Q: The target is a WYL domain-containing protein from Herbaspirillum: MVSCYEITAESSPFTFLVWCAANDAQWFVSGVEIRHSTIGKLFPKRSLPGRYSSRPLALARGIHWCESVAYQLLEADVPEVPEEFVPPRARIIREMR

The starting antibody Fv, numbered sequentially along its heavy (HC) and light (LC) chains, is: VH: QVQLQESGPGLVKPSETLSLTCTVSGFSMEGRVFHWVRQAPGKGLEWLGVISFRGAKNYNTPFTSRLTISVDTSKNQFSLKLSSVTAADTAVYYCARDTNNAHDHWGQGTLVTVSS VL: EIVLTQSPDFQSVTPKEKVTITCRASQSVSKSLHWYQQKPDQSPKLLIKHASESASGIPSRFSGSGSGTDFTLTINSLEAEDAATYYCQQTHGAPITFGQGTKLEIK

Folding the sequences together gives this model.
């Protein structure tokens, strides 16, 4: 059983797709994609290491991974303030069929 | 100070390849996205394509068979090649820097004329 | 492809007056709409990003509003130096598209 989630944020050029799957009652991130609004898919779909006790935990890890990678790859404005380099996040998470 | 500057031949013969380079200065290309936009004389702006500093790219649909955009961060440059040009490709060509999808800095533009 | 339609195409205006330029998208672009000013023989200059955020160094008389399909650029108290062509741009999806432009002239 695989669930796919689409994550967006206001004023962000990124859309994350996160696939969560279960095996032997453990959840894992079976896929991630990062799409840039005008570039498109930034790398081939890939899985992430790690096993989690629930689907929300796997999803949270997938989202955090995407945010970390997107911030490092394509974030053009790094704030002068040292505490936060993450784009504005009013996250919208939509489960897809 | 942030600066982008286009360079390349101003005259290109029909059927040949238009080749332009954008040289950037005053900032690191690391983590950034760059665009090519053109403007035919007396006309509006037309987006050609985009490239990230790592080489991820996308082209406007009419140009997918003729356009190549590339980046060389060690030279502070990204470039455009447009093959099989015609008079319809005569335009001012701009390079631009992207910050969260806004084109916040543009080059001065360079006119490329396609003519025999 | 998302089509952006600006209105008006051209306007001759008196200094110190308020000017309103509209941009209508053929489908929702959320807030991924930006405004540029282009003076004769110059490159475009970013005025407003993400519908309503002023770009660095832009005079406060320029403001933007809207979301979805209907967007507005407002110039409060027009100055002579504001004679230019104004373009909206969407970056919601590829291909990136521009409006056809609105040319402002000073009476």

A: All structures and binding effects here are computed predictions, not experimental measurements.

Q: The first round pairs HC R54M with N58I. HC R54 grazes target L73, while HC N58 hydrogen-bonds to the backbone of target T38 and rests against I39. What happens?

A: Predicted affinity decreases sharply, so the starting design remains the parent sequence. No reliable pose emerges, but isoleucine's side chain cannot make asparagine's hydrogen bond, which may contribute.

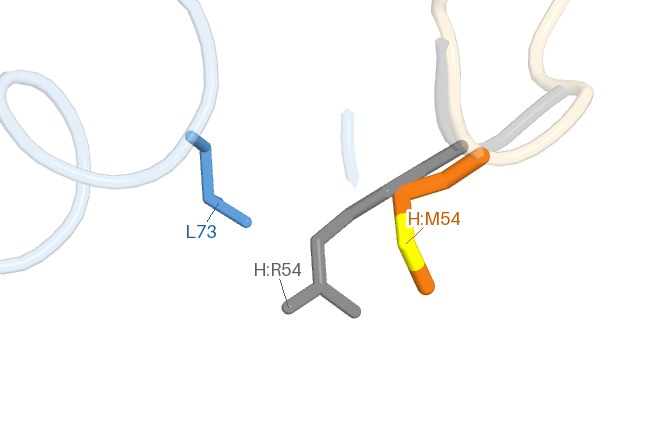
HC R54M is overlaid on the parent pose near target L73, with the old side chain gray, the new one orange and the target blue. Dashes in these pictures mark polar contacts in a single prediction; the text follows the consensus of the predictions, so the two can differ.

Q: What about HC S52F with R54N? HC S52 only brushes target I39 and L74, as HC R54 does target L73.

A: This pair is expected to enhance affinity greatly and becomes the parent sequence. HC F52 nestles against target L42, F43 and L73, and HC N54 hydrogen-bonds to the target L42 backbone. The pose shifts: HC N100 meets target L74, HC N101 bonds to target H36, and LC H50 leaves target S11. Covering a hydrophobic patch with a ring plausibly helps, though the swaps share the credit.

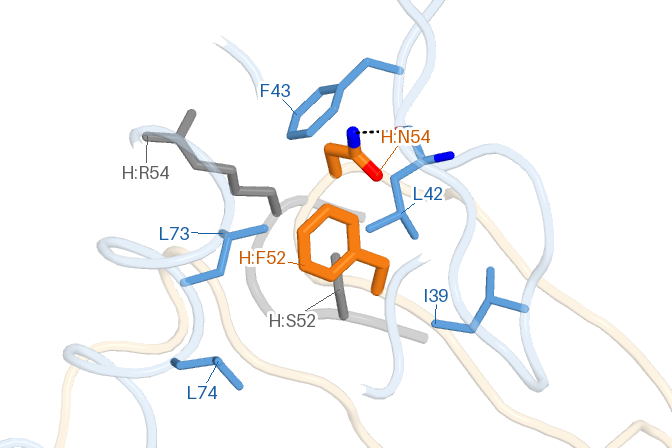
HC S52F and R54N are shown with target I39, L42, F43, L73 and L74.

Q: Next come HC N54F, HC N100T and LC T91H. The HC residues contact target L42 and L74, respectively, and the LC T91 backbone hydrogen-bonds to target S37. How do they fare?

A: They are predicted to destabilize the complex severely and are dropped. The binder cannot be placed with confidence; losing the HC N54 bond or crowding LC position 91 are possible causes.

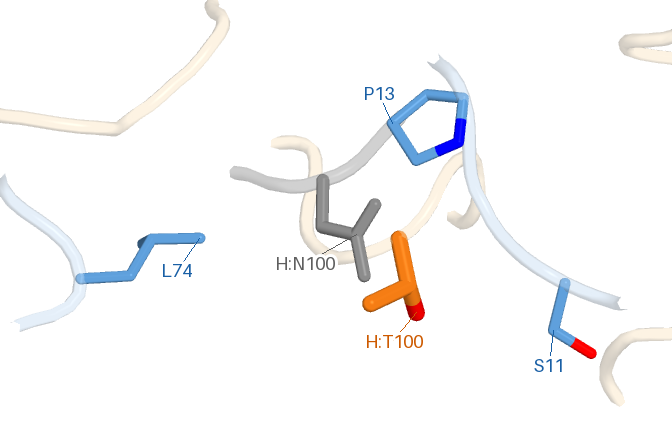
HC N100T is shown with target S11, P13 and L74.

Q: And HC N58Y with LC T91Y and G93Q? HC N58 holds target T38 and I39, LC T91 bonds to target S37, and LC G93 skims target S37 and T38.

A: Predicted affinity decreases steeply, with no dependable pose. Three larger side chains may be too much around this target loop.

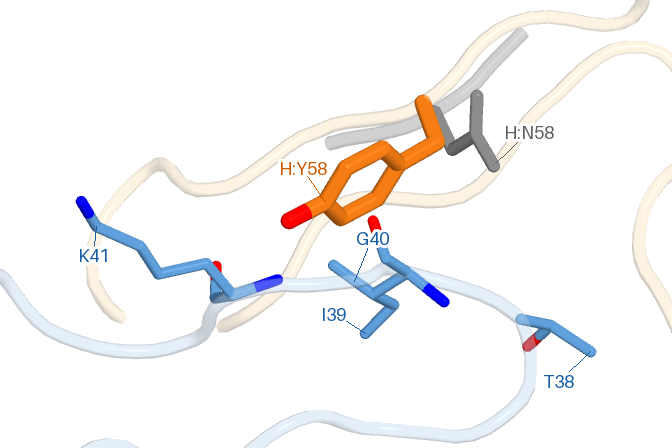
HC N58Y is overlaid on the parent pose beside target T38, I39, G40 and K41.

Q: HC G31 grazes target L73, HC R32 forms a salt bridge with target D77, and LC I96 leans on target T38. What do HC G31F, HC R32K and LC I96V do?

A: Predicted affinity is essentially unchanged, and the parent sequence stays. HC F31 lies against target Q72 and L73, HC K32 meets target A76 without the salt bridge, and LC V96 keeps target T38. Gains and losses may cancel.

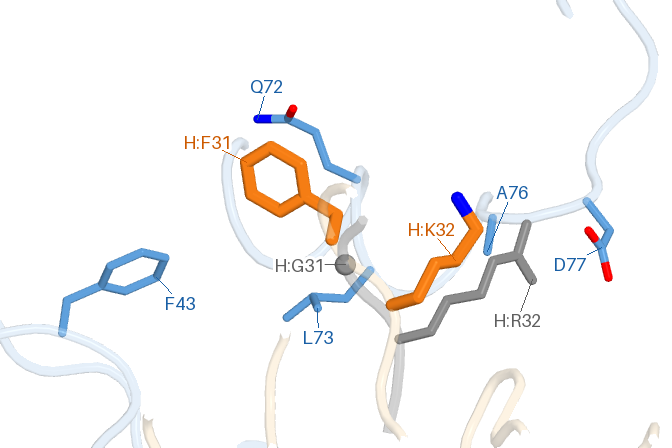
HC R32K and G31F appear with target Q72, L73, A76 and D77.

Q: How about HC V33L and T99V? HC V33 sits against target I39, and HC T99 has no steady partner.

A: Together they are expected to reduce affinity. HC L33 adds target H36, and HC V99 reaches target A76 and D77, while HC R32 trades its salt bridge for a bond to the target L73 backbone. Leucine's shape may fit poorly, but the contacts do not settle the cause.

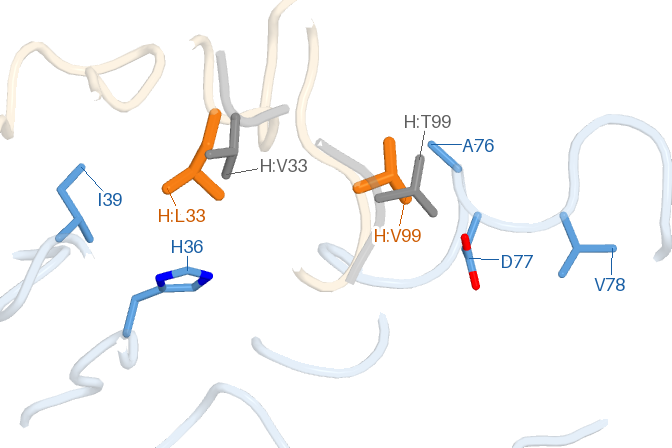
HC V33L and T99V appear with target H36, I39, A76 and D77.

Q: What of HC G31A with LC G93K and A94M? HC G31 brushes target L73, LC G93 skims target S37 and T38, and LC A94 rests on target T38.

A: A large decrease in affinity is predicted, and the pose is uncertain. Methionine may not fit where alanine meets the target loop, though that swap is not isolated.

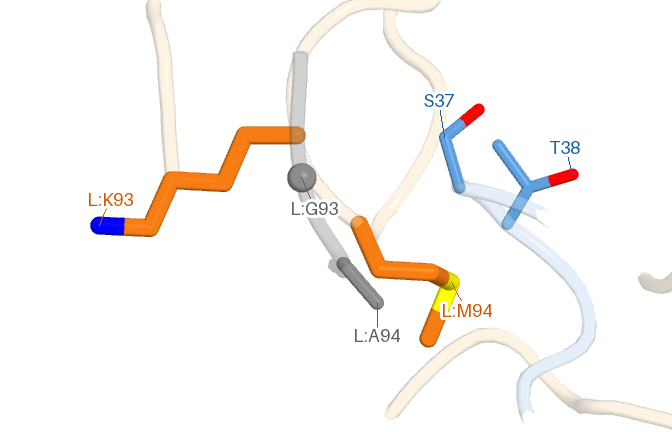
LC A94M and G93K are shown beside target S37 and T38.

Q: HC R97, N100 and N101 respectively graze target D77, touch target L74, and hydrogen-bond to target H36 and S37. What follows from HC R97Y, N100Q and N101Q?

A: The trio is predicted to destabilize the complex. HC Y97 bonds to target D77 and HC Q100 to target E75, while HC Q101 simply rests on target P13. The new bonds apparently do not repay what the loop gives up.

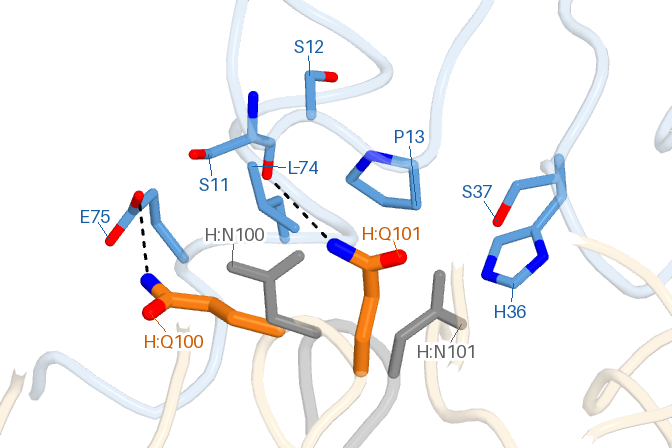
HC N101Q and N100Q appear with target P13, H36, S37, L74 and E75.

Q: And HC K57F with T99Y? HC K57 hardly reaches target I39, and HC T99 still lacks a partner.

A: Predicted affinity decreases. Neither ring finds more than a glancing contact, and although HC N101 gains target P13, it loses its bond to H36, and HC N100 leaves target L74. The added bulk may disturb the HC CDR3 loop.

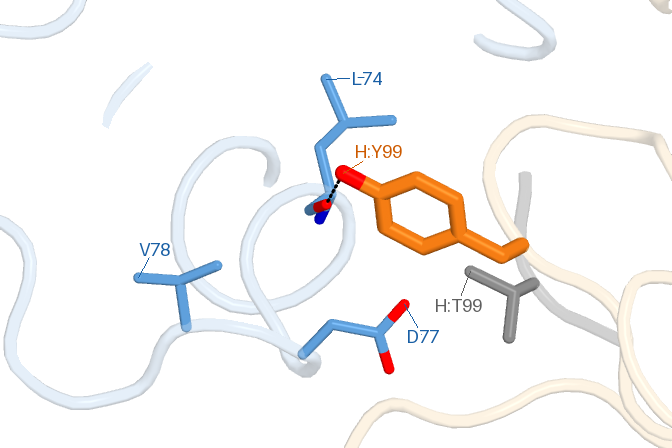
HC T99Y is shown with target L74, D77 and V78.

Q: This round combines HC D98E, HC T99V and LC I96V. Neither HC residue has a lasting contact, and LC I96 touches target T38. What is the result?

A: Predicted affinity increases, and all three enter the parent sequence. HC E98 hydrogen-bonds to target H36, replacing HC N101 there, while HC V99 meets target A76 and LC V96 retains target T38. HC R32 exchanges target D77 for the Q72 backbone. Both valines appeared earlier without a gain, so glutamate's longer reach is a plausible but unproven explanation.

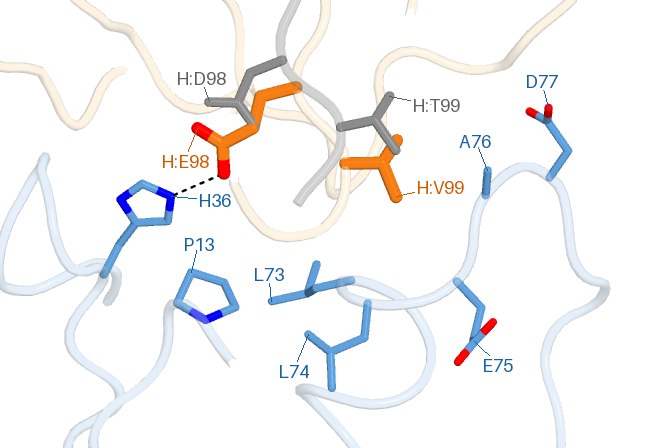
HC T99V and D98E appear with target P13, H36, A76 and D77.

Q: HC R32 now bonds to the backbone of target Q72 and L73, HC V33 touches target I39, and LC E53 has no stable contact. What about HC R32K, HC V33I and LC E53Q?

A: Expected affinity holds level, so none is kept. HC I33 adds target H36, while HC K32 and LC Q53 engage nothing steadily. Better packing may offset the lost hydrogen bonds.

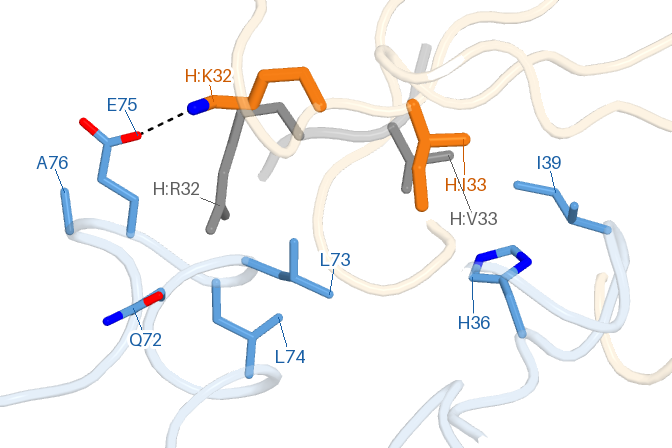
HC R32K and V33I are shown with target H36, I39, Q72 and L73.

Q: Suppose HC R32K and V33I come instead with LC G93S, where glycine skims target S37 and T38?

A: Again, predicted affinity hardly moves, and the parent sequence stands. HC K32 touches target A76, HC I33 spans target H36 and I39, and LC S93 stays peripheral. The same trade probably applies.

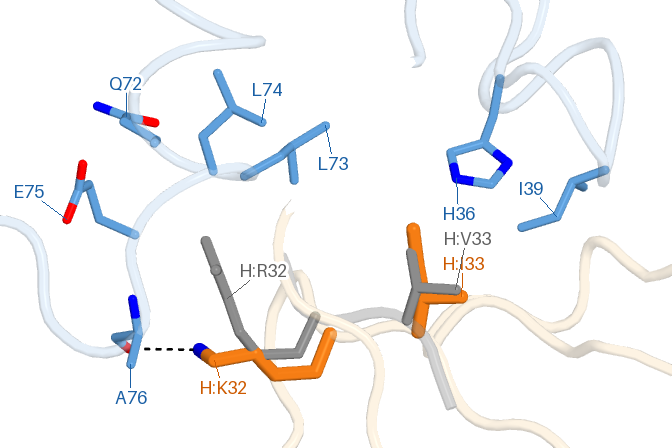
HC R32K and V33I appear with target H36, I39, L73 and A76.

Q: What if HC V33I joins F52Y and N101R? HC V33 contacts target I39, HC F52 covers target L42, F43 and L73, and HC N101 touches target P13 and bonds to S37.

A: That combination is expected to reduce affinity. HC I33 adds target H36 and L73, and HC R101 lies on target S11 and P13. However, HC Y52 loses target F43, and a salt bridge from HC R97 to target D77 disappears. A hydroxyl in the hydrophobic patch or arginine's bulk could be responsible.

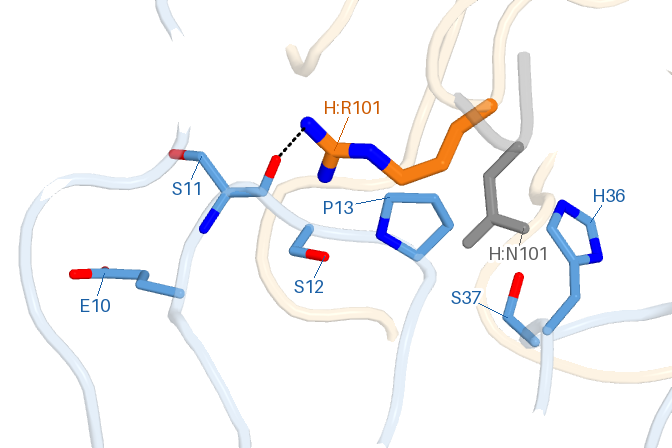
HC N101R is shown with target E10, S11, P13, H36 and S37.

Q: How do HC R32K, K57I and N58Q compare? HC R32 bonds to the target backbone at Q72 and L73, HC N58 does so at target T38, and HC K57 grazes target I39.

A: They are predicted to destabilize the complex. HC K32 rests on target A76 and HC Q58 on target T38 and I39, while HC I57 remains marginal. Since HC R32K also occurs in neutral rounds, the lost HC N58 bond is the likelier cost.

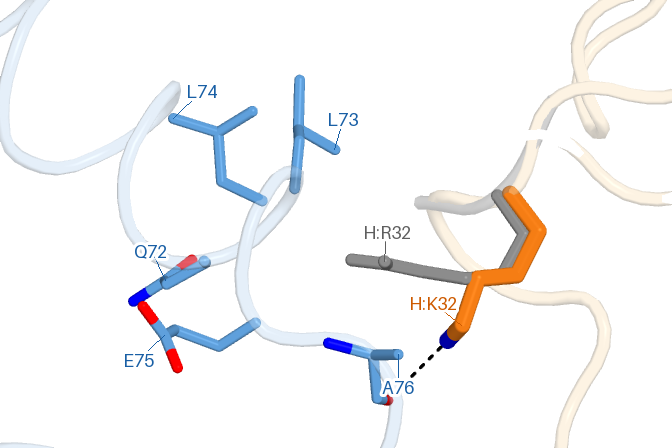
HC R32K appears with target Q72, L73, L74, E75 and A76.

Q: And HC V33I and N101G with LC G93K? HC V33 meets target I39, HC N101 contacts target P13 and S37, and LC G93 brushes target S37 and T38.

A: These swaps are expected to enhance affinity and pass into the parent sequence. HC I33 spans target F14, H36 and I39, while HC G101 and LC K93 make only faint contacts. HC R32 and F52 shift toward target L74, HC E30 picks up target L73, and HC V99 leaves target A76. Earlier rounds with HC V33I brought no gain, so glycine may give the interface room to settle around it.

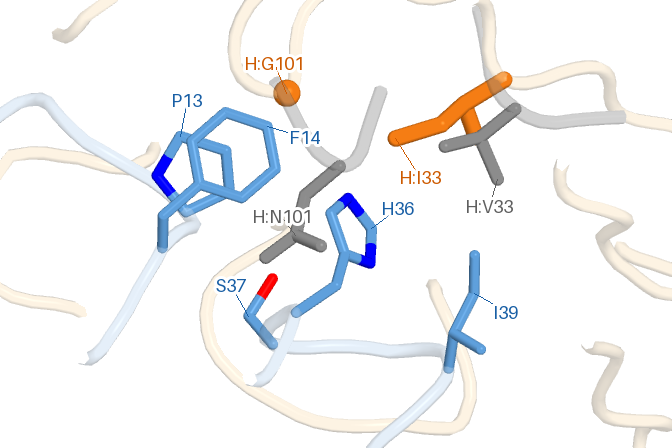
HC V33I and N101G are shown with target P13, F14, H36, S37 and I39.

Q: HC F53 now lacks a steady partner, LC S30 grazes target E10, and LC K93 skims target S37 and T38. What do HC F53Y, LC S30G and LC K93S change?

A: Predicted affinity stays about the same, and the swaps are not retained. HC Y53 brushes target F43 and L73, LC G30 has no firm contact, and LC S93 skims the same loop. These side chains seem to contribute little.

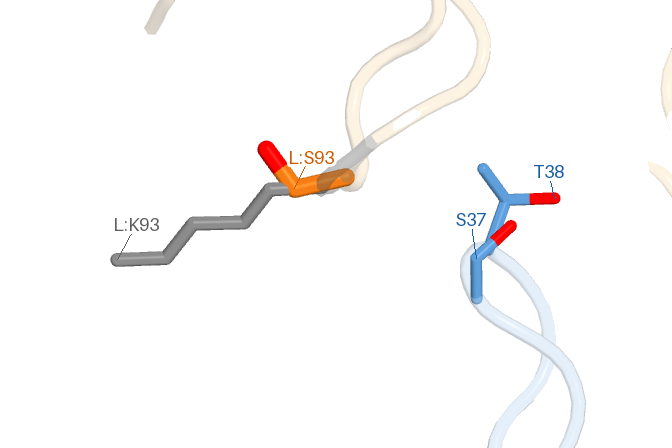
LC K93S is shown beside target S37 and T38.

Q: What about HC G31I, HC R32Y and LC S56K? HC G31 lightly touches target L73 and L74, HC R32 bonds to their backbone, and LC S56 grazes target E80.

A: Predicted affinity decreases greatly. The pose shifts, with HC I31 on target Q72 and L73, HC Y32 on target A76 and LC K56 just reaching target D77. The backbone bonds vanish, as do the HC R97 salt bridge and contacts from HC E30 and F52 to target L73 and L74. Two bulky neighbors may push the binder off this helix.

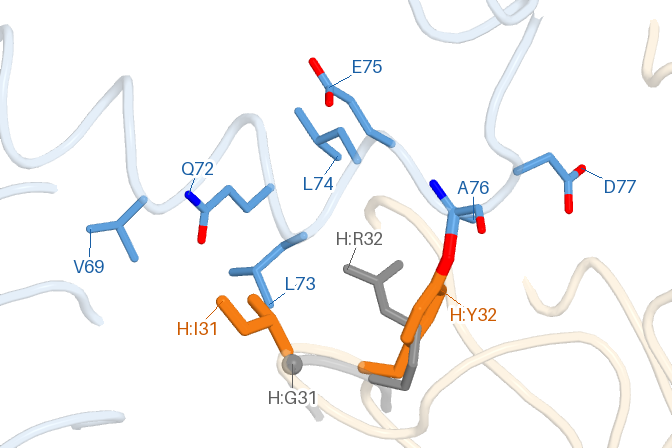
HC R32Y and G31I appear with target Q72, L73, L74, A76 and D77.

Q: Which design ranks best overall?

A: The one carrying HC V33I, S52F, R54N, D98E, T99V and N101G with LC G93K and I96V. Its predicted affinity is far above the start's, and its interface is confidently modelled. Its sequence is: VH: QVQLQESGPGLVKPSETLSLTCTVSGFSMEGRIFHWVRQAPGKGLEWLGVIFFNGAKNYNTPFTSRLTISVDTSKNQFSLKLSSVTAADTAVYYCAREVNGAHDHWGQGTLVTVSS VL: EIVLTQSPDFQSVTPKEKVTITCRASQSVSKSLHWYQQKPDQSPKLLIKHASESASGIPSRFSGSGSGTDFTLTINSLEAEDAATYYCQQTHKAPVTFGQGTKLEIK

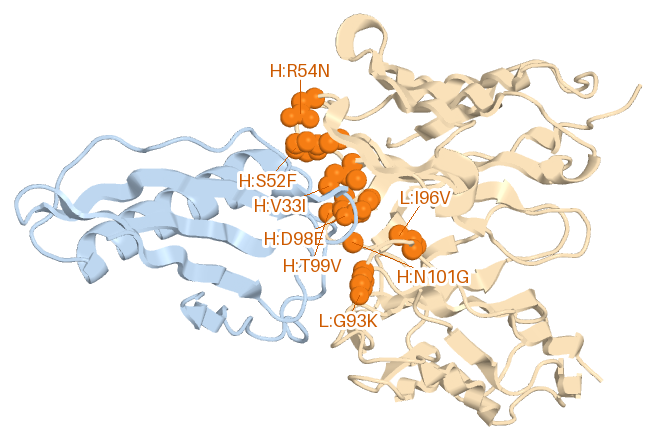
The whole complex shows the target in pale blue and the binder in pale orange, with side chains that differ from the start as orange spheres.

Q: So what does this target want from a binder?

A: The predictions favor a hydrophobic center: phenylalanine at HC 52 against target L42, F43 and L74, and isoleucine at HC 33 against target F14, H36 and I39. Around it, they favor polar side chains of suitable reach. HC R32, N54 and N58 bond to the target backbone, HC E98 bonds to target H36, and HC R97 pairs with target D77. Compact residues at LC 91, 94 and 96 suit the target loop at S37 and T38, and glycine suits HC 101.

Because swaps come in groups, individual assignments remain inferences. Still, the predictions argue against replacing HC N58, adding bulk at LC 91, LC 94 or HC 101, and placing tyrosine at HC 32, 52 or 99.